Biochemist: What surface does this minibinder cover on its target, an ASCH domain-containing protein from Rhodobacterales?

Target: MVAYNFLPEFSAAIQAGEKWSTIRPNGKRAHARAGQELQLYTGMRSPRCALLLRVPCAAAMPIEIHRDAAYVNGERRDNPAYFETLAAMEGFANFGNMQAWFDRRYGLPVLDFTQIKWAWATRIEGDAA

Starting binder: MMKKIKKILEKYKKEGKPQDETYKKLQEKFPELSPEVIVFAIEAFLAGELPETLEELKKEALK

Computed backbone of the complex, before any changes:
Amino acid sequence: MVAYNFLPEFSAAIQAGEKWSTIRPNGKRAHARAGQELQLYTGMRSPRCALLLRVPCAAAMPIEIHRDAAYVNGERRDNPAYFETLAAMEGFANFGNMQAWFDRRYGLPVLDFTQIKWAWATRIEGDAA
Amino acid sequence: MMKKIKKILEKYKKEGKPQDETYKKLQEKFPELSPEVIVFAIEAFLAGELPETLEELKKEALK
């Protein structure tokens, strides 16, 4: 299983099934793969740690976010409808807001990242492990 | 099967159904489809990029 921490501002969208992916920089530990259980938290490493959702990973794909395109699994996407779909999946009101968030936090372009996707309907009932 | 999948996606988008209701309907009607394929189909449809055939859909979802 793989755990991911989220800022409190994403908690409601995750629990409502409105946010169903996260885009994370690659690091020392491998990201989740399809079929692995995700445990989605807020407040990790604090007394206020809360489990938001347990759910199987549906997919994980390399992703880049540029100012005028995204690359998903190496394939260029510059369709406006795709951009707005991606933003909604990530819990943003629109693509511009998503780009600004990633630019502020990491600087665009973001190149060595993975998009991890789930389906809320497949959530596993029960308390945090 | 792709024609039926597309009709469900079109109907649910027109009715403003949330992603989780769309997922549940597709899983119910097509229990042989994996979560990965269903998630990709919803994403691709919303982006205007839904493949024309089931074989292409499955191939793209597993890329």

Structural biologist: It covers a patch of loops, strands and helix that mixes tryptophans and alanines with charged residues, mainly using its own second and third helices. All structures and binding effects here are computed predictions, not experimental findings.

Biochemist: In binder helix 2, D20 rests against target W120. Is binding stronger or weaker with D20S?

Structural biologist: Predicted to be much stronger, so this becomes the working design. S20 keeps that contact, and the binder backbone at Q19 and S20 now hydrogen-bonds to the backbone of target G17. Binder Q19 and Y23 also reach target W120. A small, neutral side chain probably lets the backbones approach.

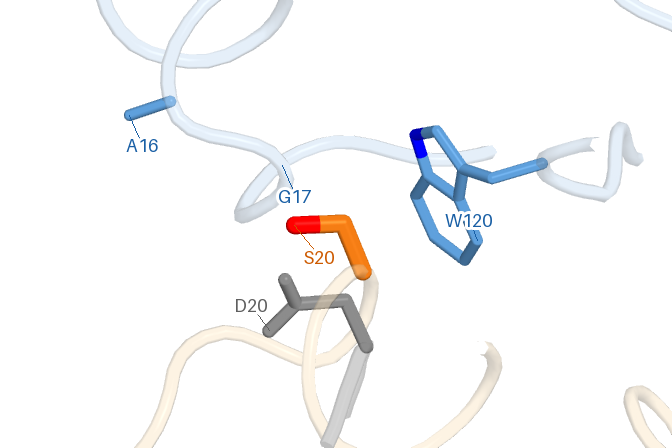
D20S beside target A16, G17 and W120, with the old side chain gray, the new one orange and target residues blue. The close-ups each come from a single predicted structure, whose polar contacts are dashed; the text counts only contacts that most of the models share.

Biochemist: In helix 3, E36 touches target A34 and A58, while A47 meets target Y82 and makes backbone hydrogen bonds to N79 and T85. Is E36F with A47L better, worse or a tie?

Structural biologist: Far worse in the prediction, with no reliable binding arrangement. Added bulk may be responsible, at either position or both.

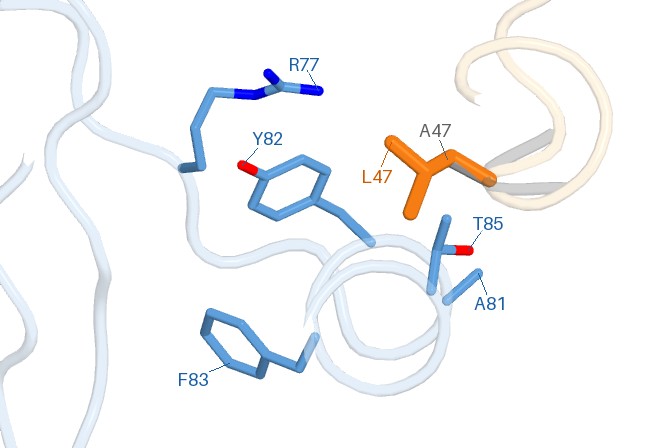
A47L, overlaid on the earlier design's pose, with target R77, A81, Y82, F83 and T85.

Biochemist: Binder S20 contacts target G17 and W120, and binder L46 lies against target W20 and T85, its backbone hydrogen-bonded to T85. Should I prioritize S20N with L46P?

Structural biologist: No, predicted binding falls sharply. N20 keeps its neighbours but loses the hydrogen bond to G17, and P46 only grazes target A81 and T85. Proline may also distort the helix, though the two effects cannot be separated.

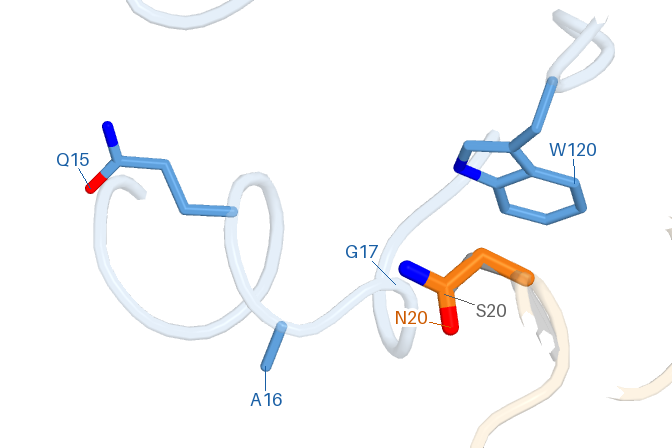
S20N with target Q15, A16, G17 and W120.

Biochemist: L62, in binder helix 4, has no lasting target contact. Stronger or weaker with L62E?

Structural biologist: Neither; predicted binding is about equal. Glutamate also stays unengaged, which probably explains it. The working design keeps leucine.

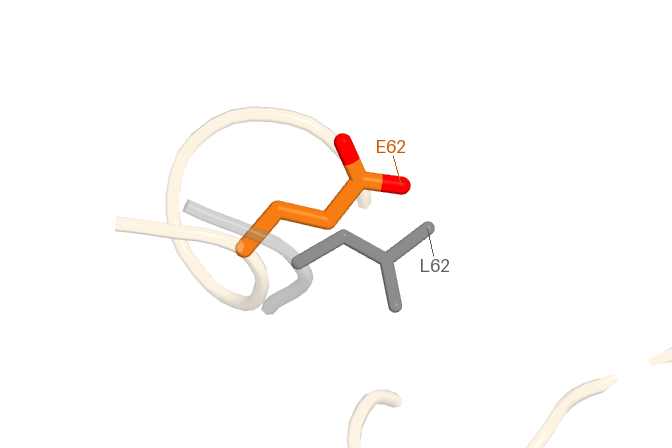
L62E, with no target residue near enough to draw.

Biochemist: How would you tag E36A, which shortens the binder glutamate lying on target A34 and A58: better, worse or tie?

Structural biologist: Worse, by a large computed margin. Alanine just brushes A58, and binder Q19 and S20 lose their hydrogen bonds to target G17. Glutamate's reach may help seat the whole binder.

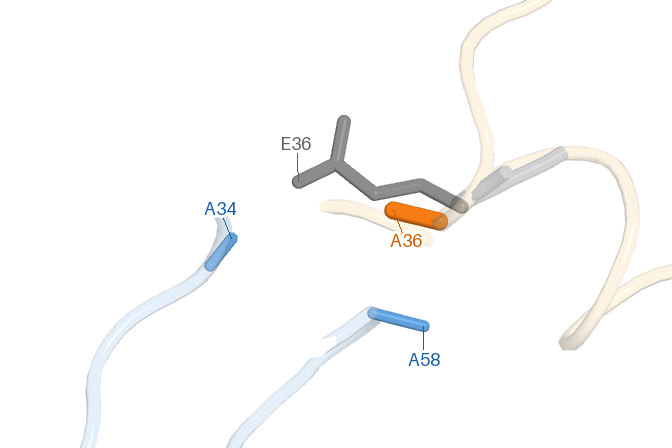
E36A with target A34 and A58.

Biochemist: Binder Y23 sits against target A119 and W120, and binder L46 against target W20 and T85. Is Y23F with L46H worth prioritizing?

Structural biologist: No, expected binding drops steeply, and no dependable pose emerges. Losing the tyrosine hydroxyl could matter, as could replacing leucine with a polar ring.

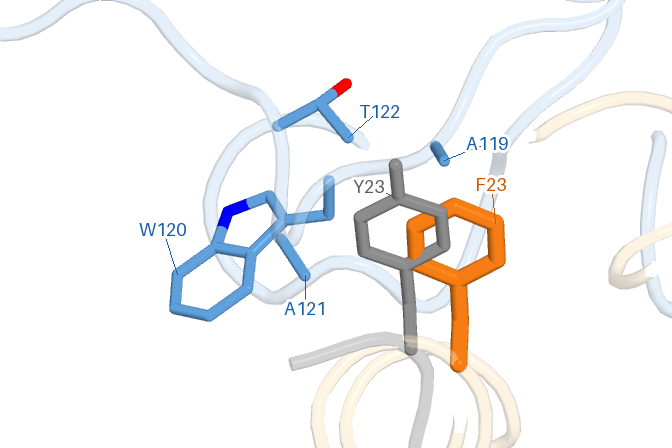
Y23F with target A119, W120, A121 and T122.

Biochemist: Binder K24 only skims target W120. Does K24S make binding stronger or weaker?

Structural biologist: Neither, as modelled. Serine makes no persistent contact, suggesting that lysine contributes little here. K24 stays.

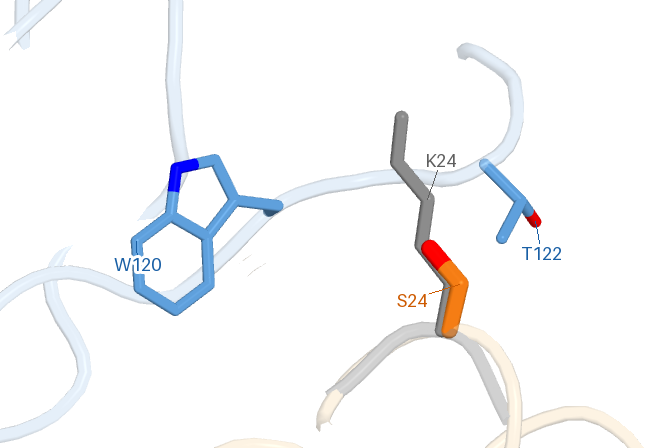
K24S with target W120 and T122.

Biochemist: L46Y replaces the binder leucine against target W20 and T85. Better, worse or tie?

Structural biologist: Predicted to be far worse, and the binder cannot be placed with confidence. Tyrosine may be too large for the space leucine fills.

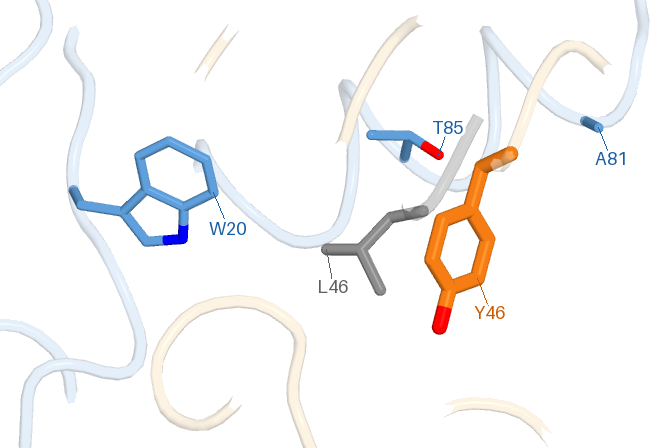
L46Y with target W20, A81 and T85.

Biochemist: Should I prioritize L46F, at that same contact with target W20 and T85?

Structural biologist: No, computed binding falls heavily, again without a trustworthy pose. Phenylalanine is hydrophobic and lacks the hydroxyl, so ring size or shape is a likelier problem than polarity.

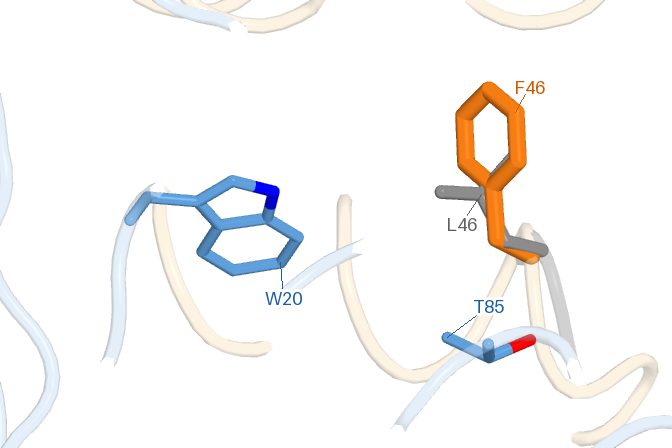
L46F, overlaid on the earlier design's pose, with target W20 and T85.

Biochemist: Q27 in binder helix 2 grazes target T122, and F40 in helix 3 has no consistent partner. Stronger or weaker with Q27K and F40K together?

Structural biologist: Stronger in the prediction, and both join S20 in the working design. K27 settles against T122, which may help. However, K40 sits near the like charges of target R77 and K117, and binder Q19 loses target W120. The contacts explain the gain only partly, and neither substitution can take sole credit.

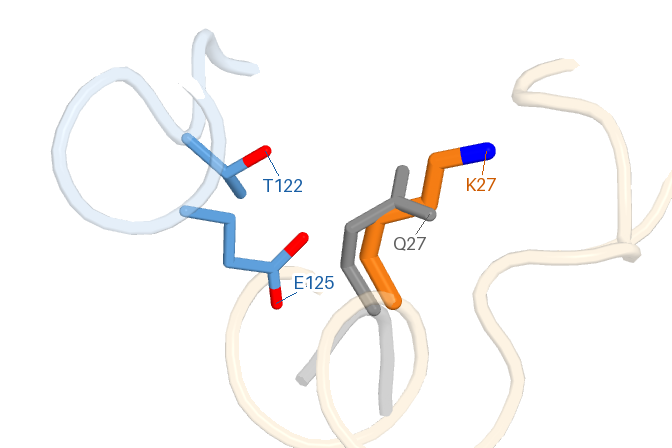
Q27K with target T122 and E125.

Biochemist: P35 in binder helix 3 lightly touches target A58 and A119. Which tag fits P35V: better, worse or tie?

Structural biologist: Worse, as modelled. Valine makes fuller contact with A58, but binder S20 loses target G17 and binder K27 loses target T122. The local gain may shift helix 2 out of position.

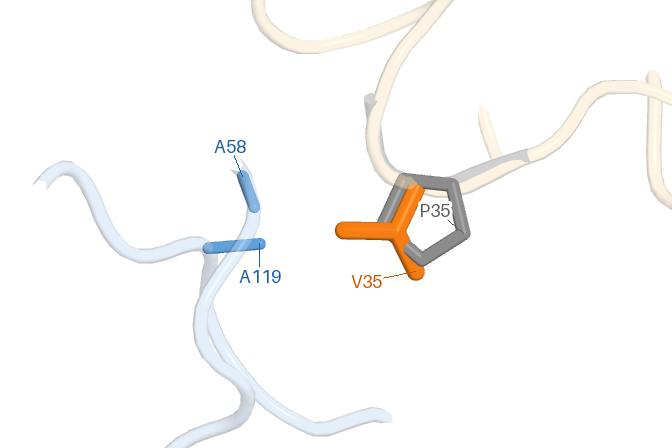
P35V with target A58 and A119.

Biochemist: Binder Q19 touches target W20 and bonds to the G17 backbone, while binder A47 engages target N79, Y82 and T85. Would you prioritize Q19M with A47L?

Structural biologist: No, predicted binding is much lower, with no convincing pose. Both variants containing A47L fare badly, which suggests crowding there, but neither isolates it.

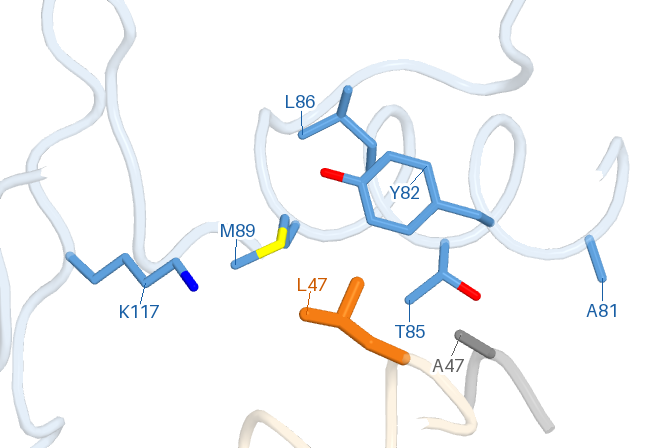
A47L with target A81, Y82, T85, L86, M89 and K117.

Biochemist: The binder's terminal K63 brushes target M61, N73 and E75. Stronger or weaker with K63L?

Structural biologist: Predicted to be weaker. Leucine still skims M61 and N73 but no longer E75, so a loose charge attraction may be lost.

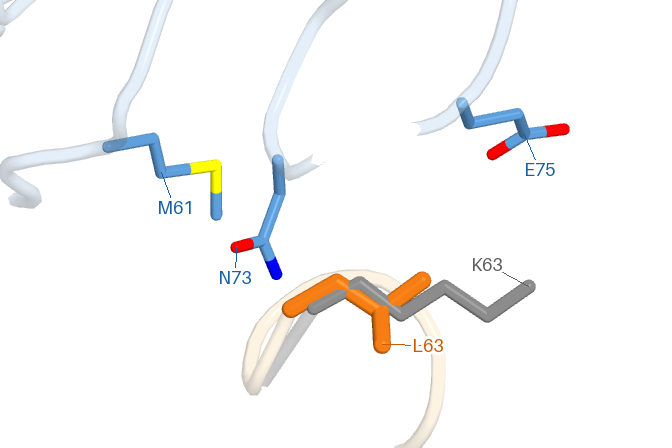
K63L with target M61, N73 and E75.

Biochemist: Binder S20 lies against target G17 and W120, with its backbone bond to G17. Is S20K better, worse or a tie?

Structural biologist: The computed result is worse. Lysine keeps those contacts, including the bond, so they don't explain the decline. A preference for a small, neutral residue would fit everything tried here.

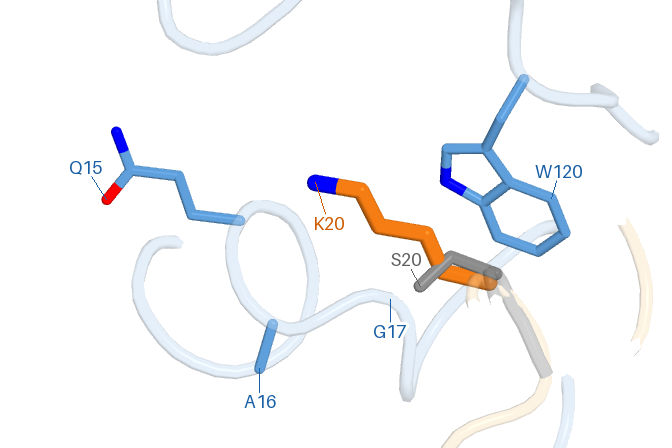
S20K with target Q15, A16, G17 and W120.

Biochemist: Binder E36 meets target A34 and A58, and binder A47 meets target N79, Y82 and T85. Should E36Y with A47W be a priority?

Structural biologist: No, expected binding falls a long way, and the placement is uncertain. Large rings may overfill either site.

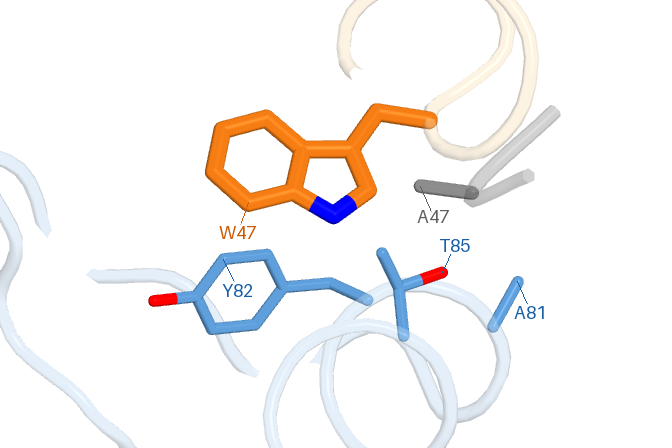
A47W with target A81, Y82 and T85.

Biochemist: E43 in binder helix 3 rests on target M89 and forms a salt bridge with target K117. Stronger or weaker with E43Y?

Structural biologist: Much weaker by prediction, with no reliable complex to inspect. Tyrosine cannot supply the charge pairing, and its bulk probably adds to the cost.

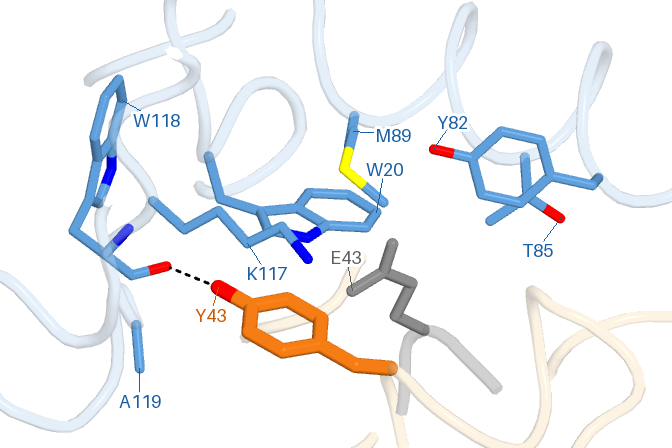
E43Y with target residues including W20, Y82, M89 and K117.

Biochemist: Which design comes out best overall?

Structural biologist: The one carrying D20S, Q27K and F40K. It has a confidently modelled interface and is predicted to bind far better than the start.

Its sequence: MMKKIKKILEKYKKEGKPQSETYKKLKEKFPELSPEVIVKAIEAFLAGELPETLEELKKEALK

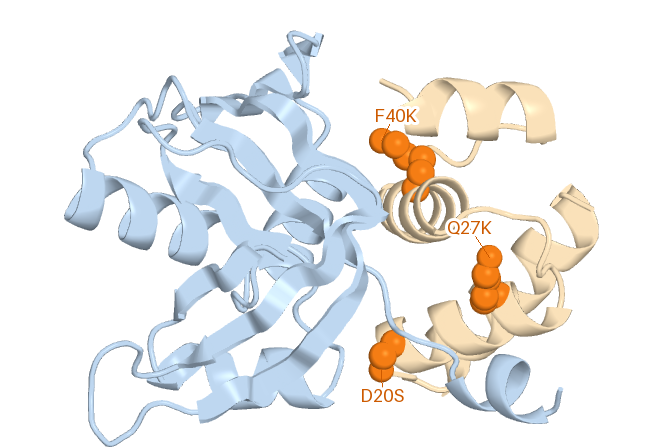
The whole final complex, with the target pale blue, the binder pale orange and side chains that differ from the start as orange spheres.

Biochemist: So what does this target want from a binder?

Structural biologist: On binder helix 2, the predictions favor a small, neutral serine at 20, with the backbone at 19 and 20 bonded to target G17, and Y23 lying against target A119 and W120. Lysines at binder positions 27 and 40 are favored as a pair.

On helix 3, they favor glutamate at 36 against target A34 and A58, glutamate at 43 paired with target K117, and leucine at 46 against target W20 and T85. Alanine seems to suit 47, beside target Y82, although it is only ever changed alongside another residue. Binder V39, against target A58, K117 and A119, and binder E49, paired with target R77, also belong to the modelled interface but are untested.

The predictions argue against aromatic rings at binder positions 43 and 46, alanine at 36, valine at 35, leucine in place of the terminal lysine, aspartate or lysine at 20, and probably bulk at 47.